Researcher: A methionine sits at the heart of this site on a bacterial DUF4160 domain-containing protein.

The target is: MKEWKIELPLELSKELEECCEMGPIIDDNELRFLTEEVVDRIKGLKIEIFSNEHPPPHFRVCYSGECNNFTIKDCEALNGNALSSYFRNIKKWHKKNKDLLISFWNKKRPEDCVVGEYRE

The starting minibinder is: SSIEQFFKNARKYVQRLADKAYTPEAKKKILKIKKEVKEYEVKAFKEGISEKEVIKRLGKYLFRAQDIWLND

Here is the predicted structure of the unmutated complex.
Amino acid sequence: MKEWKIELPLELSKELEECCEMGPIIDDNELRFLTEEVVDRIKGLKIEIFSNEHPPPHFRVCYSGECNNFTIKDCEALNGNALSSYFRNIKKWHKKNKDLLISFWNKKRPEDCVVGEYRE
Amino acid sequence: SSIEQFFKNARKYVQRLADKAYTPEAKKKILKIKKEVKEYEVKAFKEGISEKEVIKRLGKYLFRAQDIWLND
């Protein structure tokens, strides 16, 4: 199936990396940050906005060989538990950057893309 | 001691969350938790609270701070 995609500016990828460096979600019994370095360096995280022939577009996050796709509307994961340790980090980032995601897709869609602008 | 390191790591992490907070309101709430961790540290050493109980309580402080930060 044909996929049209755009890659987001490095600035946005770096912002998500910094958000994820605060670590995966812990519950009140998880003690990872007491026994380890407070923050792991997160590098090489990639974010794309993409669509196949069926709207709507989604965004994709890839890190360390693991990828998941997320809805633009409410940041719901579409590909199981890949990156599940970071789902809340990605959701926080998405809340801040949702309008930019929409703006980039609407402005930068490939010329041959059959999927139009994203509207809510 | 390991307990001293656990408190140091907890305070450092909570401070980093505060430094990266998006709003002044979230930053203020997170810094209040840092103060609570410091107060608990004083109590824990004064009363000889066990390592197991310290770890459990610190986890709750860290979760509260992280939750505020993630919802910010």

How do they meet?

Modeller: Binder helices 1 and 3 flank target M22 and cover target L34, while the binder's C-terminal end meets target R88 and K92. Every gain, loss or lack of change here, like every structure, is computed rather than measured. Swaps always name binder residues, and the residues they touch are the target's.

Researcher: The first trial is Q66Y with W69F, in helix 3. Q66 hydrogen-bonds to the backbone of P24 and I26, and W69 rests against C19, M22 and K92. What happens?

Modeller: The modelled interaction gets much weaker. No reliable pose emerges, so contacts cannot explain why.

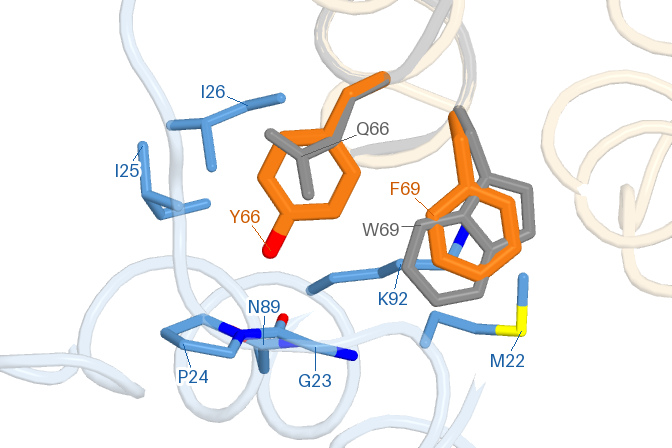
Q66Y and W69F overlaid on the earlier pose near M22, I25 and K92, with old side chains gray, new ones orange and target residues blue. Dashes in these pictures mark polar contacts in a single prediction; some don't hold up in repeat predictions, and the text doesn't count them.

Researcher: What about Q66I, D67W and D72W? Beyond Q66's backbone bonds, D67 forms a salt bridge with R88, and the backbone of terminal D72 bonds to K92.

Modeller: These are expected to reduce affinity greatly. The pose is uncertain, but losing polar partners for the target backbone and R88 may contribute.

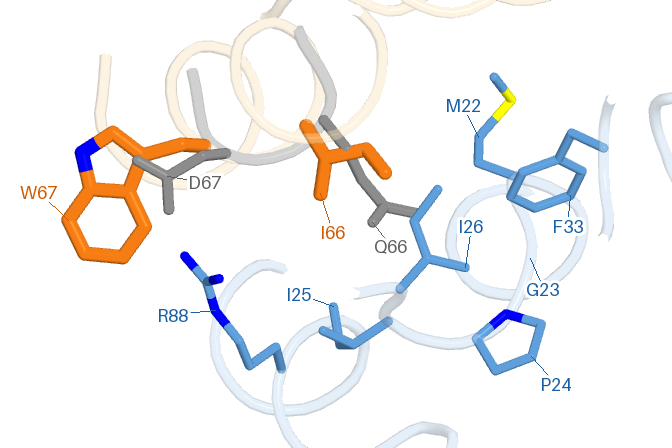
Q66I and D67W overlaid near target P24, I26 and R88.

Researcher: In helix 1, F6 touches L34 and T35, and R16 touches M22 and V39. How do F6Y and R16G fare?

Modelled: The modelled interaction weakens, with no dependable pose. Glycine might loosen the helix, though its effect is not isolated.

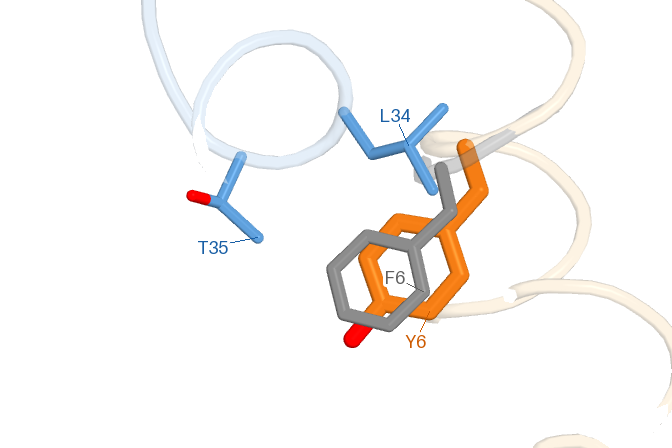
F6Y beside target L34 and T35.

Researcher: And A10V, Y13Q and Q66F? A10 grazes L34, Y13 contacts F33 and bonds to M22's backbone, and Q66 holds the P24 loop.

Modeller: Predicted affinity falls sharply. Placement is unresolved, though phenylalanine cannot supply glutamine's hydrogen bonds.

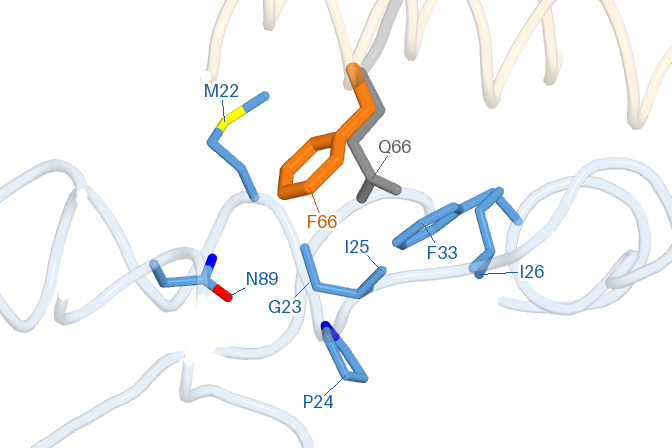
Q66F overlaid near target P24, I25 and I26.

Researcher: Next come N9Q, K56Q and Q66L. N9 bonds to L34's backbone, K56 has no lasting contact, and Q66 holds that same loop.

Modeller: The computed interaction is far weaker, without a trustworthy pose to explain it. The starting design remains the running best.

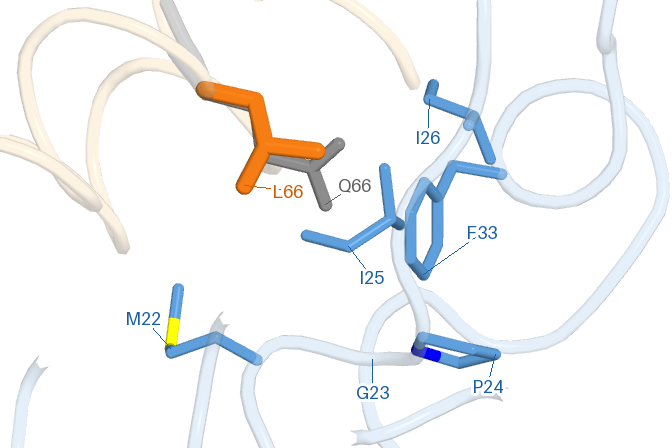
Q66L overlaid near target P24, I25 and I26.

Researcher: What of Y22F, L70M and N71S? The binder's loop residue Y22 lies against K92 and K96, L70 meets I25, R88 and N89, and N71 hydrogen-bonds to R88.

Modeller: Together they are expected to reduce affinity markedly. The arrangement is doubtful, and no single swap can be blamed.

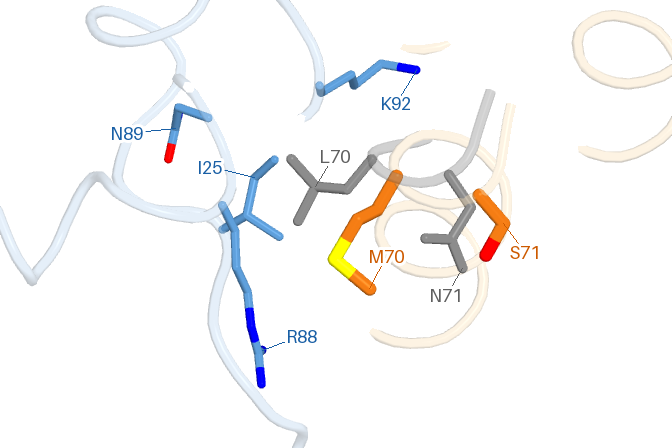
L70M and N71S near target I25, R88 and N89.

Researcher: Consider K20L, F63R and Q66Y. K20 leans on M22, F63 on I26, and Q66 touches I25 alongside its backbone bonds.

Modeller: The modelled interaction gets stronger, making this the running best. L20 keeps the M22 contact, and R63 skims I25 through D28. Y66 fits against M22, G23 and I25 and hydrogen-bonds to N89, while N71 loses its bond to R88. Nonpolar packing around the methionine may help, but the swaps share the credit, and Q66Y fares badly in the earlier pairing with W69F.

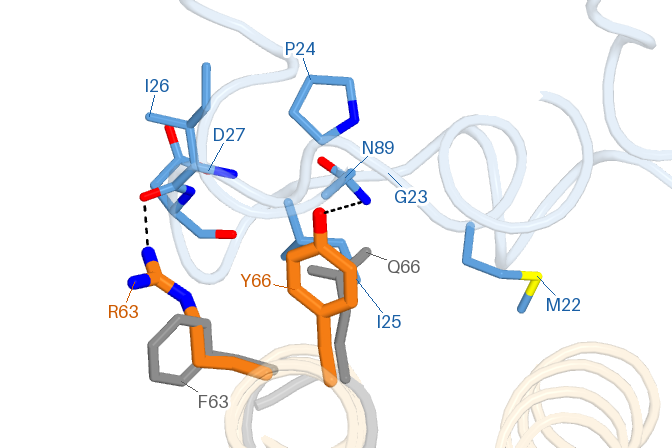
Q66Y and F63R near target M22, I25, I26 and N89.

Researcher: From there, what do K60N, R63H and W69L do? K60 touches D28, R63 skims that loop, and W69 covers C19, M22 and K92.

Modeller: Expected affinity drops steeply, and the pose is unsettled. Less positive charge beside the acidic loop, or the missing ring at binder position 69, could matter.

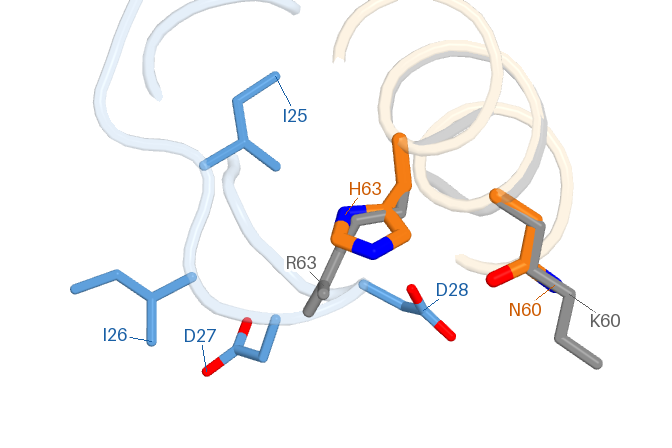
R63H and K60N overlaid near target I26, D27 and D28.

Researcher: How about Y13Q, Y66L and W69Y? The old rings all touch M22, with Y13 also reaching F33, Y66 N89, and W69 K92.

Modeller: The interaction is modelled as much weaker. No clear pose results, but stripping aromatic surface from around M22 is a plausible cost.

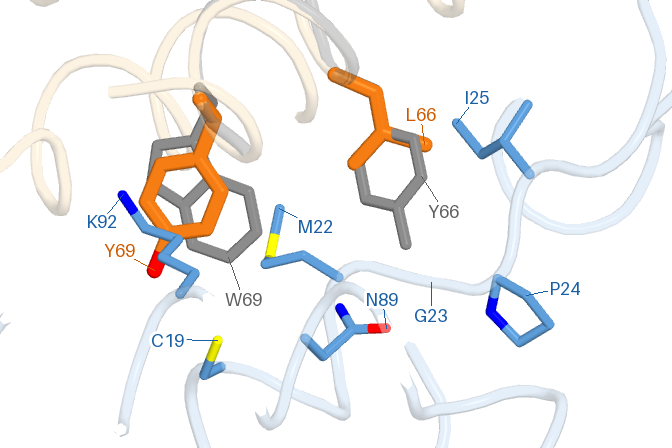
Y66L and W69Y overlaid near target M22, N89 and K92.

Researcher: At the binder's tail, N71 only brushes R88 and K95, while D72 has a salt bridge to K92. What follows from N71D and D72E?

Modeller: This pair is expected to enhance affinity greatly, and both swaps carry forward. D71 gains a salt bridge to R88, and E72 keeps the one to K92. Added negative charge and longer reach probably suit this basic patch.

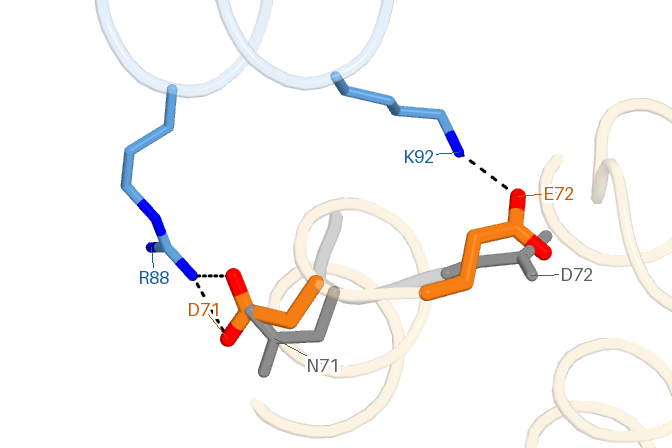
D72E and N71D beside target R88 and K92.

Researcher: And L17D, L20Y and E72F? Both leucines rest on M22, and E72 pairs with K92.

Modeller: A large loss of affinity is predicted, with no credible placement. A charge beside methionine and a lost salt bridge could each hurt.

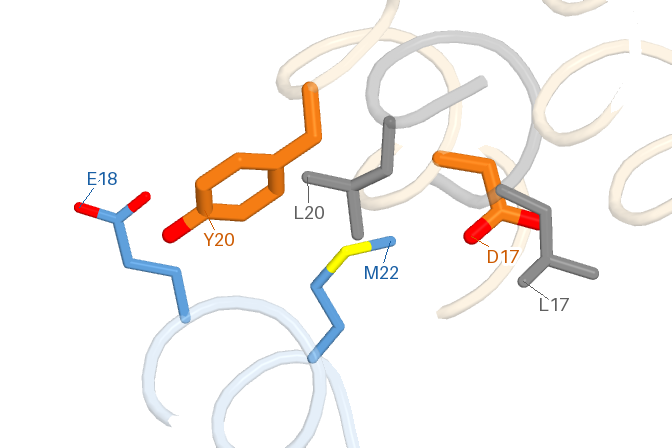
L20Y and L17D near target E18 and M22.

Researcher: What does W69F do alone, given the tryptophan's contacts with C19, M22 and K92?

Modeller: It is expected to enhance affinity and joins the running best. F69 gives up M22 but retains C19 and K92, including its backbone hydrogen bond. Elsewhere, L20 gains E18 and Y22 gains E15, while K60 loses D28 and Y66 loses P24. The smaller ring may let the binder settle differently. Both swaps from the first trial are now present, so their value appears to depend on the surrounding sequence.

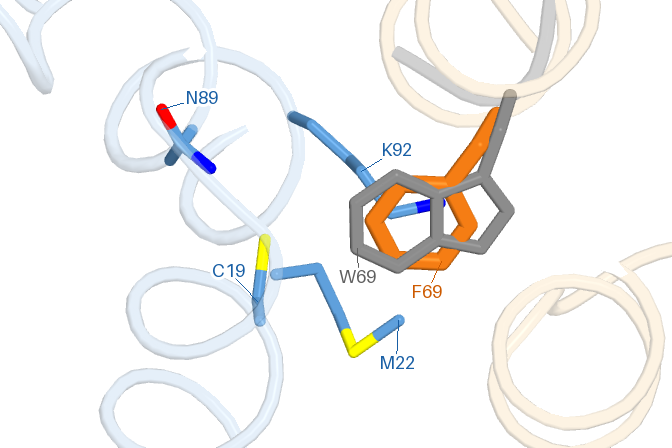
W69F near target C19, M22 and K92.

Researcher: Take L20F, Y22R and I55L. L20 touches E18 and M22, Y22 bonds to E15 and lies along K92 and K96, and I55 meets L31.

Modeller: The modelled interaction weakens severely. Its geometry is uncertain, though arginine might be repelled by those lysines.

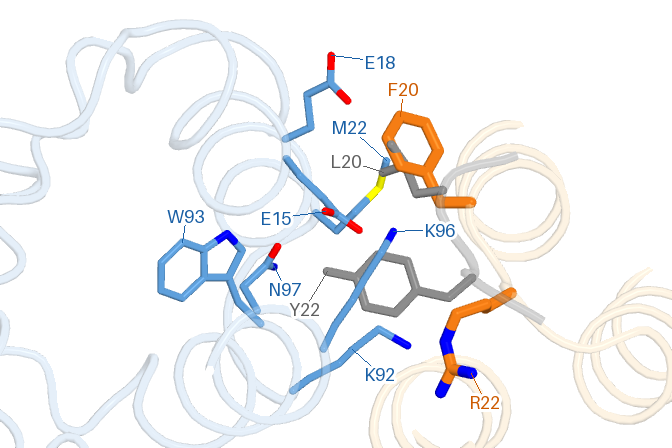
Y22R and L20F near target E15, M22, K92 and K96.

Researcher: What if Y22K and I55V alter those same contacts with E15, the lysines and L31?

Modeller: Predicted affinity is far lower, again without a reliable pose. Charge repulsion would fit both trials, but both also change I55.

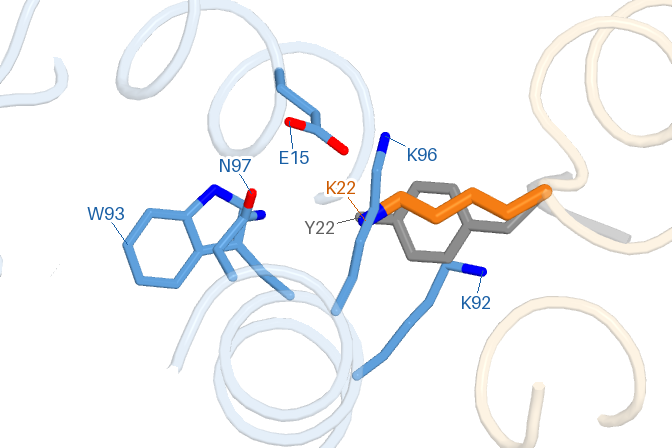
Y22K overlaid near target E15, K92 and K96.

Researcher: And L20A alone, where the leucine covers E18 and M22?

Modeller: That is expected to reduce affinity greatly. A20 scarcely reaches M22, and binder R16 loses a salt bridge to E18, although F69 picks up M22. Leucine's bulk likely supports this edge of the interface.

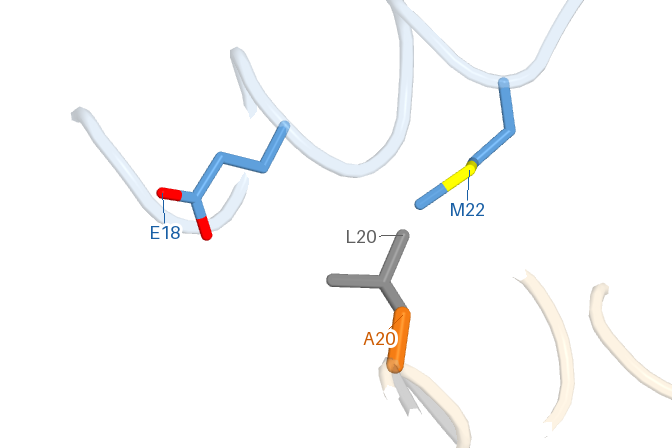
L20A beside target E18 and M22.

Researcher: What about E72D, at the salt bridge with K92?

Modeller: The modelled interaction gets weaker. D72 still forms the bridge, so the contacts alone do not explain it, but glutamate's extra length may allow better geometry.

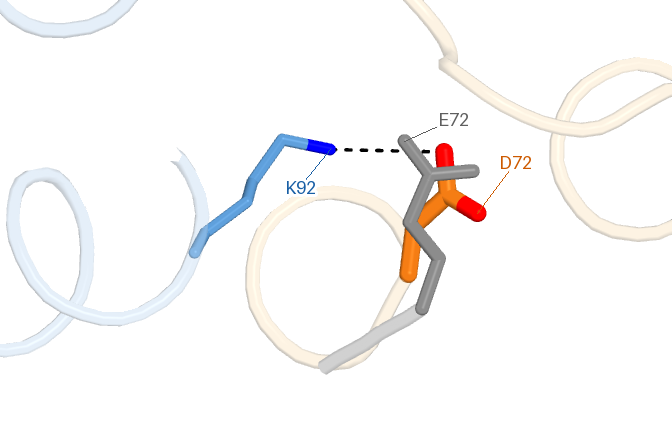
E72D beside target K92.

Researcher: How do F6L, Y13F and L58Y compare? F6 covers L34 and T35, Y13 bonds to M22's backbone, and L58 touches L34.

Modeller: Computed affinity declines, and the pose shifts. L6 hardly meets T35, F13 touches M22 and L34 without the hydrogen bond, and Y58 has no stable contact. N9's bond moves from L34 to T35, and R63 gains one to I26's backbone. Looser packing around L34 and the missing hydroxyl may both contribute.

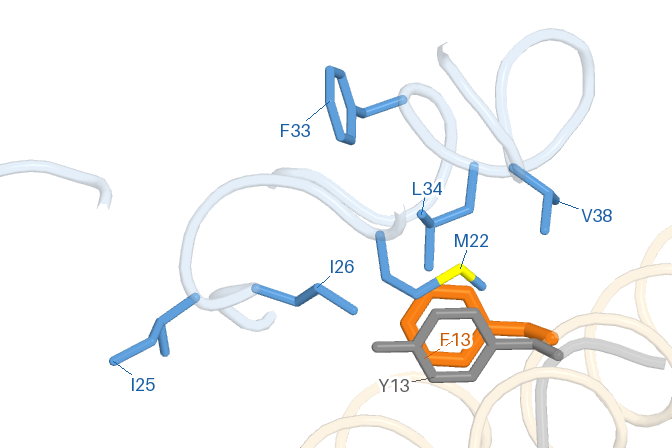
Y13F near target M22, F33 and L34.

Researcher: Then Y13F, R16W and D67N? Y13 bonds to M22, R16 pairs with E18 while lying near positively charged R41, and D67 pairs with R88.

Modeller: A much weaker interaction is predicted. The pose is unresolved, but losing the hydroxyl and salt bridges probably outweighs any relief of repulsion.

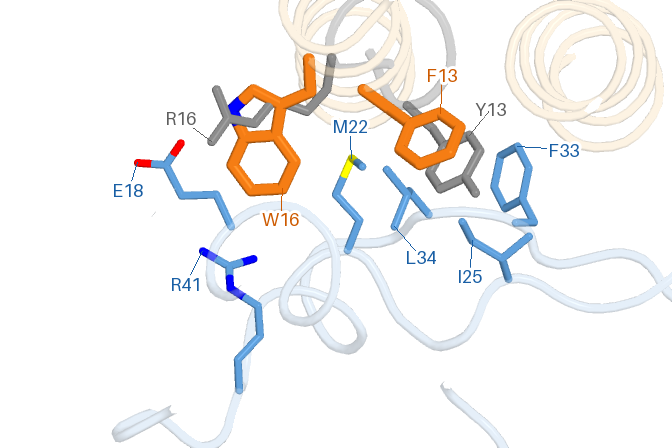
Y13F and R16W near target E18, M22 and R41.

Researcher: What about L17F, A21P and L70A? L17 contacts M22, A21 in the loop grazes K92, and L70 lies against R88 and N89.

Modeller: These are expected to reduce affinity sharply, with no convincing pose. Crowding, a constrained loop and lost packing are all possible causes.

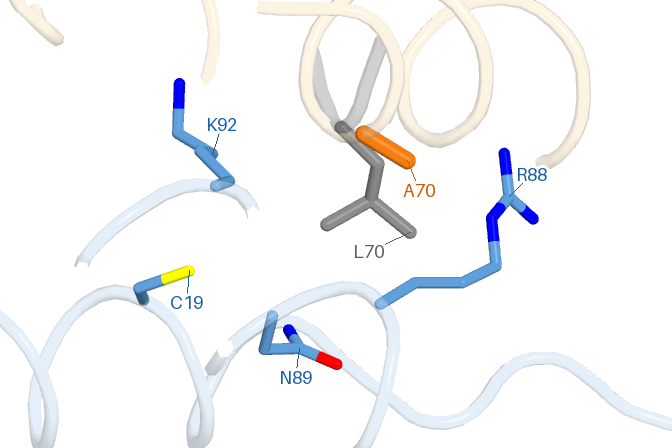
L70A overlaid near target R88 and N89.

Researcher: Which design comes out best overall?

Modeller: The one carrying K20L, F63R, Q66Y, W69F, N71D and D72E. Its modelled interaction is far stronger than the starting design's, and its interface is predicted with confidence.

Its sequence is: SSIEQFFKNARKYVQRLADLAYTPEAKKKILKIKKEVKEYEVKAFKEGISEKEVIKRLGKYLRRAYDIFLDE

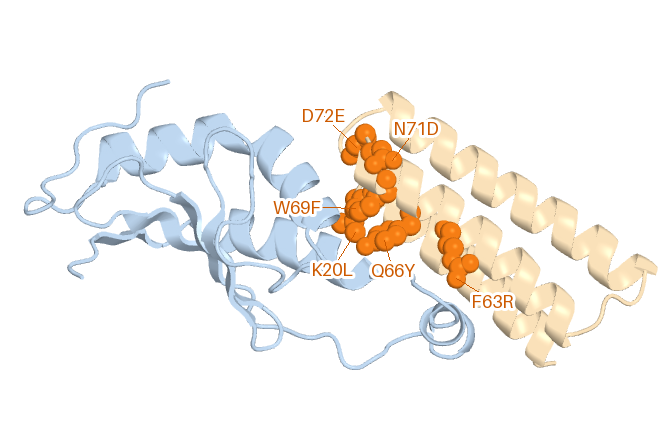
The final complex, with the target pale blue, the binder pale orange and side chains that differ from the start as orange spheres.

Researcher: So what does this target want from a binder?

Modeller: The predictions favor nonpolar side chains around target M22, supplied by binder Y13, L17, L20 and Y66, with the tyrosines also making hydrogen bonds. Binder F6, L58 and L62 cover target L34. Acidic binder residues at 67, 71 and 72 match target R88 and K92, while binder R16 and R63 pair with target E18 and E30.

The clearest preferences come from single swaps: leucine over alanine at binder position 20, glutamate over aspartate at 72, and, in this setting, phenylalanine over tryptophan at 69. More tentatively, the combined swaps argue against positive charge at binder position 22, removing Y13's hydroxyl, disturbing the packing on target L34, or trading the tail's acids for aromatic rings.